Side-chain swaps in a minibinder against a bifunctional (p)ppGpp synthetase/hydrolase

The target is the bifunctional (p)ppGpp synthetase/guanosine-3',5'-bis(diphosphate) 3'-pyrophosphohydrolase from Candidatus Saccharibacteria, possibly a single domain of it.

Target sequence: MFTDKINLALKIAAKAHQGQNRKGTDIPYISHPVAVGMIISQYTNDEATIVAGILHDILEDVNPAVYSEADMRRDFGDEITDIVKDVSEPKTAGQPKLPWKERKESYLKRLGNSYYIEAYIVATADKIHNLTDILKDYDKFGDEIWQRFNASKQDILWYYRTVFSLIRNEPVPIELKHHLATIIEELGGVVTINP

Starting binder: MLDRRKKAKLFFVIYDYLRGVYSEEELIEILKEDFGIDVEERKEKYGGLEGFIAFDLLKLLSDEELKEFEDKYVTDEEVRKKIEKIMKR

Co-folded model of the target and the binder:
Amino acid sequence: MFTDKINLALKIAAKAHQGQNRKGTDIPYISHPVAVGMIISQYTNDEATIVAGILHDILEDVNPAVYSEADMRRDFGDEITDIVKDVSEPKTAGQPKLPWKERKESYLKRLGNSYYIEAYIVATADKIHNLTDILKDYDKFGDEIWQRFNASKQDILWYYRTVFSLIRNEPVPIELKHHLATIIEELGGVVTINP
Amino acid sequence: MLDRRKKAKLFFVIYDYLRGVYSEEELIEILKEDFGIDVEERKEKYGGLEGFIAFDLLKLLSDEELKEFEDKYVTDEEVRKKIEKIMKR
């Protein structure tokens, strides 16, 4: 599926993430939102869910002076913006970034309280893509990859398992659930080889 | 009365059954455990499992809700044809 609104989301995300790279690489960050949108589009025809997937990191990772929540509401409306908010870590204005685990706990609380089925679909596709990249990089570089994170590999495994526990009983396409469960199980194997 | 999440979950269970993810026995168990629905008691009223789906289970969703979930989440054309056949008399 491709619409004028999806095209606009791609342009906005590409511009908003300009100069950002995937953690520990020189790959432009935009590759991740595009991949998430493509994963979602295989299992739903819902434009709002696909657009939210493409936009999902803007409120978390982009300076509001570049593109704000108010800009998103103007361009895409309340539903899409609220879905994006529910899959975003809360920001604390004027404060240092919270420790990794506190940020993830805040995210988990926000996602777990979401009114939107679509937020769970976006979160599932997002975690599939992130873990796919982590495991491919682990195959190439081994335990060096854990140095990219401000968390232990055990904390990372805890985080992904907890995300799945929130998603497991929600109305997310079963292929996405199975994929996420399988790739988390693979992560579990990797984490336990060298504790 | 089912809330939106429960209605969506019911729709996905029916959709997954119609496309072969679940056996009939698995569907019956899910309906009993997750929705409190006893298929054996009800399906004879409708002449079998397809009748039960068409005239009992899918009626738990409004026409608008059913159309919304079908439009958003049914991407398999063969399954769409099955749903349409089941909804016809």
């Amino acid at each position: 599926m491709f619409t004028d609104k999806i095209n606009l989301a791609l342009k906005i995300a590409a511009k908003a993430h300009q100069g950002q790279n995937r953690k520990g690489t020189d790959i432009p960050y935009i590759s991740h939102p595009v991949a998430v949108g493509m994963i979602i589009s295989q299992y739903t025809n819902d434009e709002a869910t696909i657009v939210a997937g493409i936009l999902h990191d803007i409120l978390e990772d982009v300076n509001p002076a570049v593109y704000s929540e108010a800009d998103m509401r103007r361009d895409f409306g309340d539903e899409i913006t609220d879905i994006v908010k529910d899959v975003s870590e809360p920001k604390t204005a004027g404060q240092p970034k919270l420790p990794w685990k506190e940020r993830k706990e805040s995210y988990l609380k926000r996602l777990g309280n979401s009114y939107y089925i679509e937020a769970y679909i976006v979160a599932t596709a997002d975690k599939i893509h992130n873990l796919t990249d982590i495991l491919k990089d682990y195959d190439k570089f081994g335990d060096e990859i854990w140095q990219r994170f401000n968390a232990s590999k055990q904390d990372i495994l805890w985080y992904y398992r907890t995300v799945f526990s929130l998603i497991r009983n929600e109305p997310v396409p079963i292929e996405l659930k199975h994929h996420l469960a399988t790739i988390i199980e693979e992560l579990g194997g990797v984490v336990t080889i060298n504790p | 009365m089912l809330d939106r999440r429960k209605k969506a979950k019911l729709f996905f269970v029916i959709y997954d059954y119609l496309r072969g993810v679940y056996s009939e026995e698995e569907l019956i168990e899910i309906l009993k455990e997750d929705f409190g629905i006893d298929v054996e008691e009800r399906k004879e009223k409708y002449g079998g499992l397809e009748g039960f789906i068409a005239f009992d289970l899918l009626k738990l969703l409004s026409d608008e809700e059913l159309k919304e979930f079908e439009d958003k989440y049914v991407t398999d054309e063969e399954v769409r044809k099955k749903i349409e056949k089941i909804m016809k008399r």

All structures and effects described here are computed predictions, and none has been confirmed by experiment.

1. The first variant makes two swaps in the starting binder, L49I and T75F. L49, in helix 4, has no lasting contact with the target, while the loop residue T75 only grazes target Y43 and N45. The pair is predicted to boost binding and becomes the working design. F75 lies against target Q42, Y43, T44 and N45, and binder K9 gains contact with target P171 and a hydrogen bond to the backbone of target N169. Since I49 stays off the interface, the broad phenyl ring is the likelier contributor, though neither swap is tested alone.

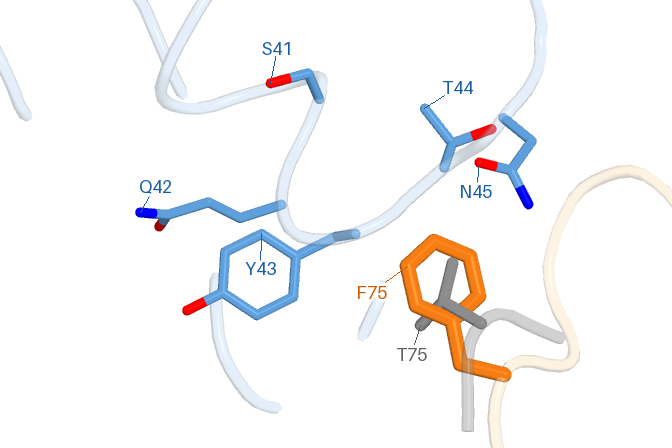
T75F beside target S41 through N45, with the old side chain in gray, the new one in orange and target residues in blue. Dashes in these pictures mark polar contacts in a single prediction; the description keeps to bonds found in a majority of the models.

2. Next come F12M and F75W. In helix 1, F12 rests on target P171, V172 and P173, while F75 covers target Q42 through N45. Predicted binding diminishes sharply, so the working design stays. M12 keeps only target P173, and W75 only target Y43. Binder K72 gains a salt bridge to target E79 but loses its backbone hydrogen bond with target N45. Both replacements seem to fit less well, and the loss cannot be assigned to either.

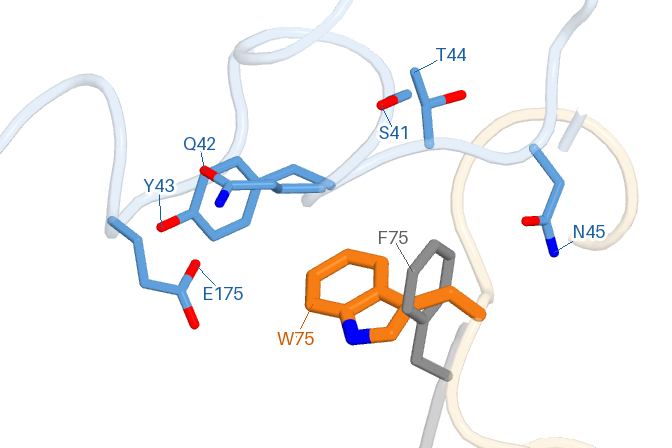
F75W with target S41 through N45 and E175.

3. R5W replaces a helix 1 arginine that forms a salt bridge with target E170 and both touches and hydrogen-bonds to target Y120. Predicted binding is essentially unchanged, and the swap is not kept. W5 spreads over target Y115, Y116, I117, Y120, E170 and P171, and hydrogen-bonds to E170. The wider packing may just offset the lost charge pair, so touching more of the target need not mean a better design.

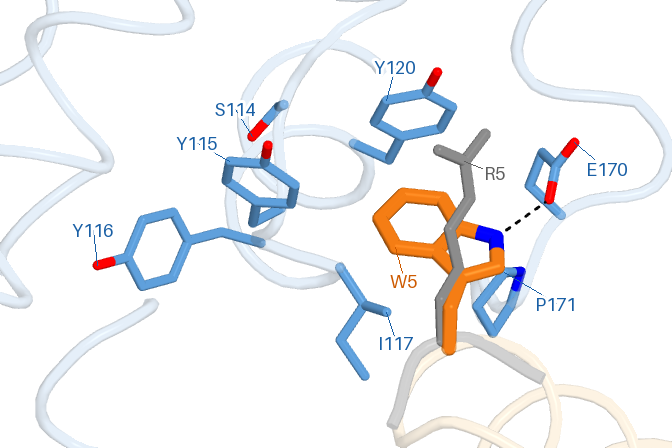
R5W among target S114 through I117, Y120, E170 and P171.

4. This variant combines R5K with R19Q. R5 engages target Y120 and E170, and R19, further along helix 1, forms a salt bridge with target E175. Together the swaps are predicted to diminish binding, and they are set aside. K5 preserves the arginine's contacts and adds a hydrogen bond to the backbone of target S114, whereas Q19 makes no persistent contact. The missing charge pair with E175 is the more plausible cause.

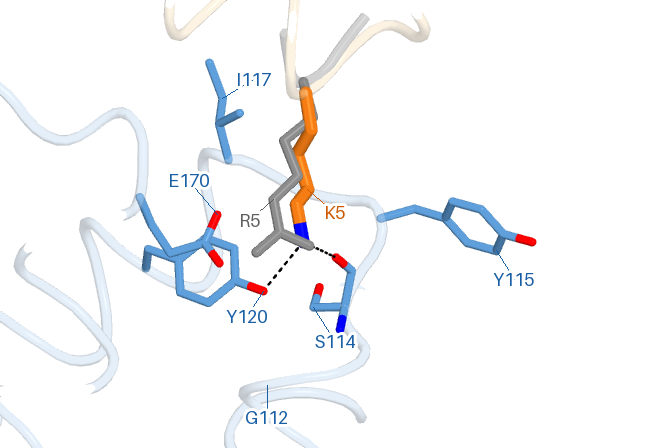
R5K with target G112, S114, Y115, I117, Y120 and E170.

5. A8P and K72E alter two different helices. A8, in helix 1, sits against target I117 and P171. K72, in helix 5, forms salt bridges with target D46 and E118, and its backbone hydrogen-bonds to target T44 and N45. The prediction is for greatly diminished binding, and the working design stands. The variant cannot be placed reliably on the target, so only general chemistry offers an explanation. Proline tends to disrupt a helix, and glutamate at 72 would face two like charges. Either could be enough.

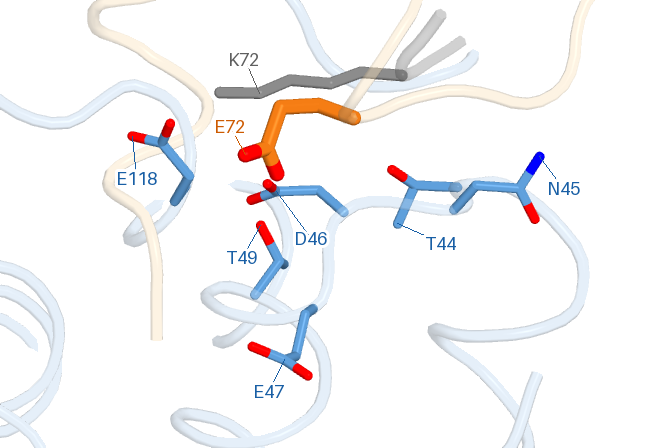
K72E, laid onto the earlier design's pose, near target T44 through E47, T49 and E118.

6. R5K now appears alone, again replacing the arginine that contacts target Y120 and E170. It is predicted to boost binding and joins the working design. K5 retains the hydrogen bond to Y120 and the salt bridge to E170, adds a hydrogen bond to the backbone of target S114, and nestles against target Y115 and I117. Lysine's compact charged tip may suit this cluster of acceptors better than arginine's broad one. The comparison also points to R19Q as the liability in variant 4.

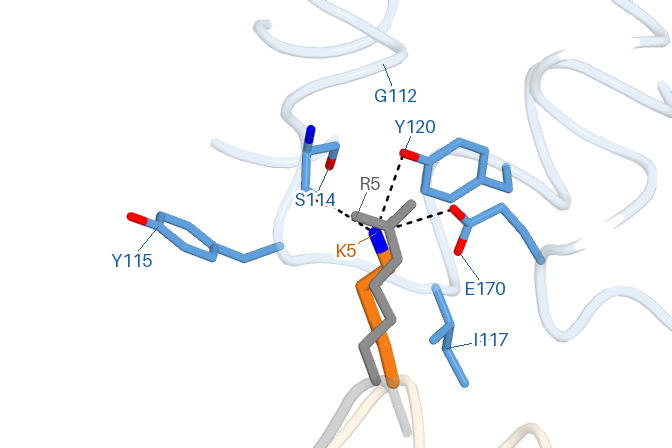
R5K as a single swap, with target G112, S114, Y115, I117, Y120 and E170.

7. Y73L and F75L exchange two aromatic residues for leucine. Y73, in helix 5, leans on target T44 and I121, and F75 spans target Q42 through N45. Binding is expected to diminish steeply, and neither swap is carried forward. L73 merely brushes the surface, and L75 no longer reaches target Q42. Elsewhere, binder R4 loses its salt bridge to target E118, and binder E68 comes close to that same negative charge. Leucine probably lacks the reach of the rings, although each position's share is unknown.

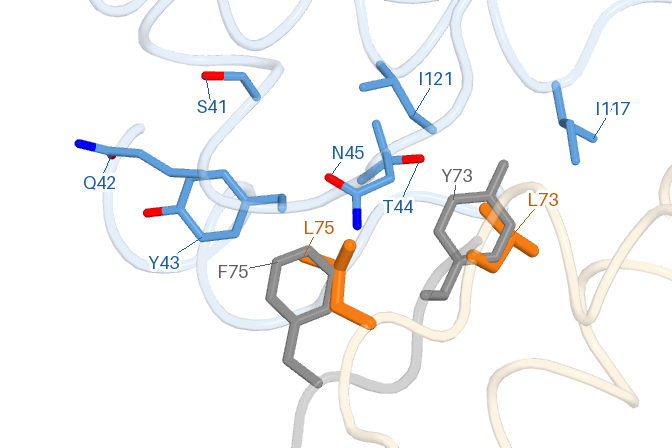
Y73L and F75L beside target S41 through N45, I117 and I121.

8. Here F12M is paired with V21A. F12 covers target P171 through P173, while V21, in the loop after helix 1, makes only glancing contact with target I174. The variant is predicted to diminish binding severely and is dropped. No dependable bound arrangement emerges, so there are no new contacts to interpret. Suspicion falls on F12M, which also features in variant 2, but V21A may contribute.

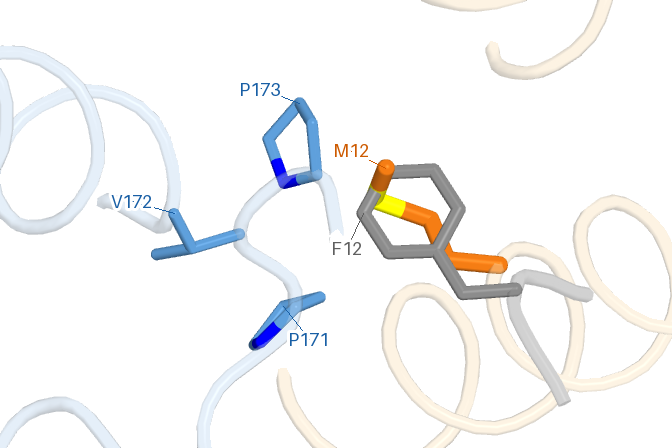
F12M next to target P171, V172 and P173.

9. F12L and D16E lie one helical turn apart. F12 contacts target P171 through P173, and D16 rests against target I174. Again the calculation gives greatly diminished binding, leaving the working design as it is. L12 touches the same residues as F12. E16 hydrogen-bonds to the backbone of target I174 but brings its negative charge near target E175. Binder R4, K72 and Y73 each lose an interaction as well. Charge repulsion, the missing ring or both may shift how the binder sits.

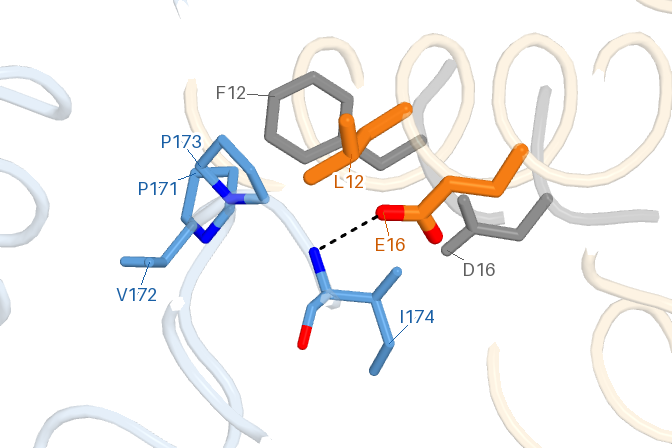
F12L and D16E along target P171 through I174.

10. F12M is tried by itself, removing the ring that lies on target P171, V172 and P173. This one swap is predicted to diminish binding greatly, so F12 stays. M12 still touches that whole stretch, and its own contacts therefore do not explain the drop. Further away, binder K5 loses target Y115, binder Y73 loses target T44, and binder K72 loses its backbone bond with target N45. A flat, rigid ring may seat the binder on the prolines in a way that flexible methionine cannot. F12M could thus account for much of the loss in variants 2 and 8.

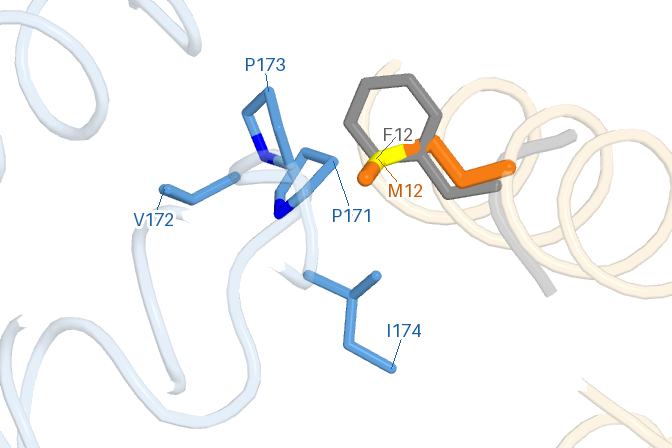
F12M as a single swap, with target P171 through I174.

11. The swaps D71L and F75H come together. D71, in helix 5, skims target N45, and F75 lies across target Q42 through N45. Modelled binding diminishes, and the variant is not adopted. L71 remains peripheral. H75 hydrogen-bonds to the backbone of target Y43 and T44 but gives up packing against Q42 and N45. The new bonds may not repay the loss of a larger nonpolar face, though D71L could also matter.

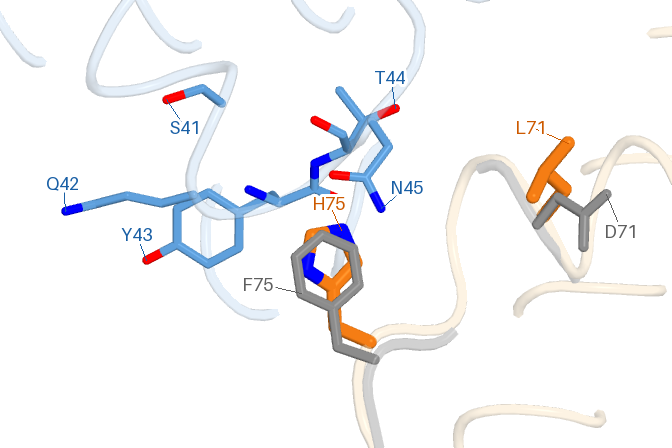
D71L and F75H beside target S41 through N45.

12. F12H and F75I replace the phenylalanine on target P171 through P173 and the one on target Q42 through N45. A large drop in binding is predicted, and the working design keeps both phenylalanines. H12 hydrogen-bonds to the backbone of target P171 but loses V172, while I75 covers only target Y43 and T44. Reduced nonpolar coverage at either site or both is the likely reason.

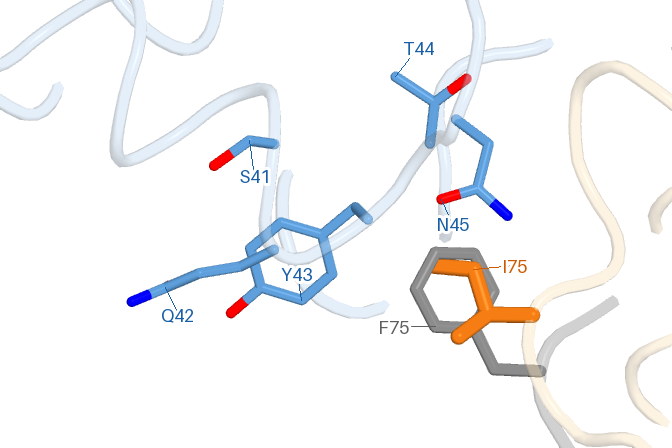
F75I with target S41 through N45.

13. K5G removes the side chain that bonds to target S114, Y120 and E170 and lies against Y115 and I117. The swap is expected to diminish binding drastically and is discarded. G5 makes only faint contact with target I117 and P171. Arginine, tryptophan and lysine all reach into this site, whereas glycine leaves it empty and may also loosen helix 1.

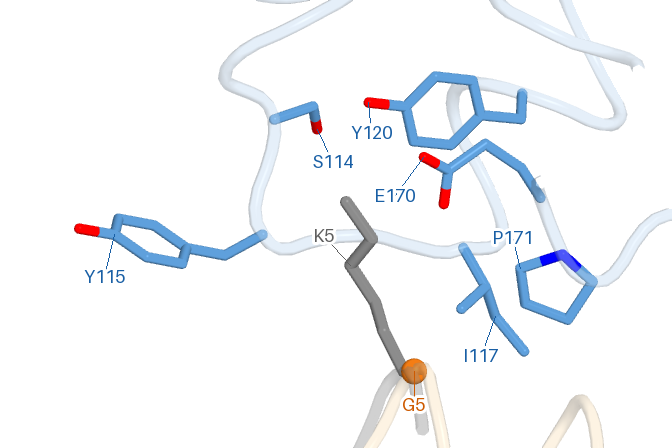
K5G among target S114, Y115, I117, Y120, E170 and P171.

14. F11L, in helix 1, and L58A, in helix 4, shrink two residues that have no sustained contact with the target. The combination is predicted to boost binding, and both swaps enter the working design. Neither new side chain engages the target, but binder R4 now meets target Y115, and binder Y73 reaches target P173. A small adjustment within the binder may position its interface residues better. That explanation is tentative, and the two swaps cannot be separated.

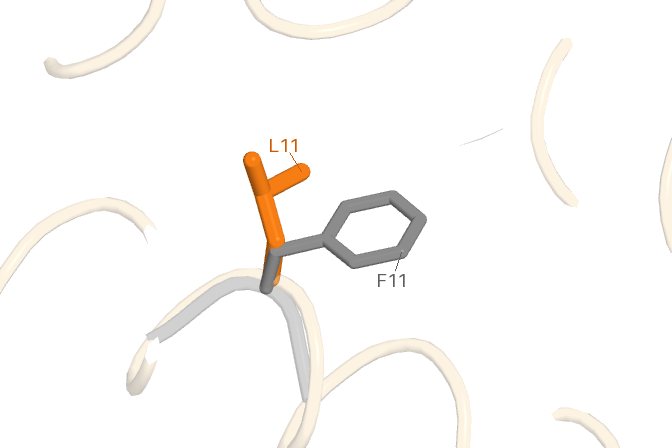
F11L, with no target residue close enough to be drawn.

15. D16N removes the charge from the aspartate resting on target I174. Predicted binding holds about level, so D16 remains. N16 touches I174 only lightly, which suggests that neither the negative charge nor close packing at this position contributes much.

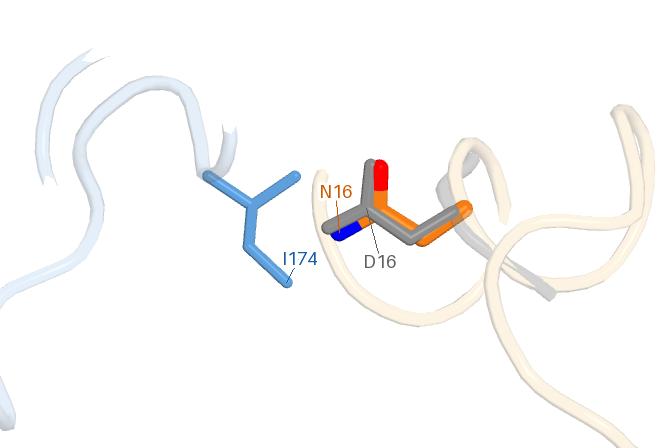
D16N beside target I174.

16. I86L changes a helix 6 residue that makes no regular contact with the target. The swap leaves modelled binding much as it was and is not retained. L86 also stays off the interface, as might be expected for an exchange between similar side chains.

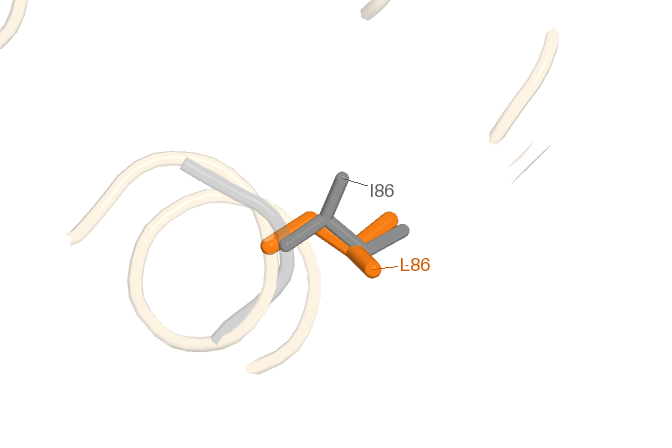
I86L, with no target residue near enough to be shown.

The best design overall is variant 14, which carries R5K, F11L, L49I, L58A and T75F. Its interface is modelled with confidence, and it is predicted to bind far better than the starting binder.

Final binder: MLDRKKKAKLLFVIYDYLRGVYSEEELIEILKEDFGIDVEERKEKYGGIEGFIAFDLAKLLSDEELKEFEDKYVFDEEVRKKIEKIMKR

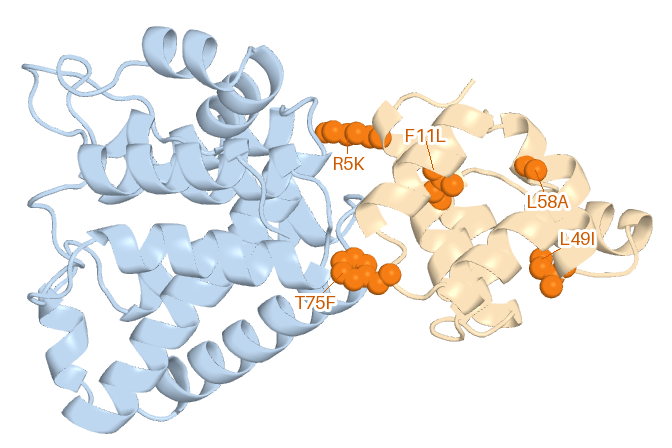
The whole final complex, with the target in pale blue, the binder in pale orange and the side chains that differ from the start as orange spheres.

Against this target, the predictions favor aromatic packing supported by well-placed positive charges. On binder helix 1, they favor phenylalanine at 12, lying across target P171 through P173, where even methionine is costly. Position 5 needs a substantial side chain, and lysine does best, linking target S114, Y120 and E170. Arginine at 19 appears valuable for pairing with target E175.

Around the end of binder helix 5, the favored arrangement has F75 over target Q42 through N45, Y73 against target T44, I121 and P173, and K72 between target D46 and E118. The evidence here is less direct, because these positions change only alongside other swaps.

The predictions argue against glycine at 5 and against replacing F12. More tentatively, they discourage giving up F75 or Y73, putting proline into helix 1, and bringing acidic side chains toward target D46, E118 or E175. Extra hydrogen bonds do not rescue the variants that lose a phenylalanine. Positions off the interface also deserve attention, since smaller side chains at binder 11 and 58 are together predicted to boost binding.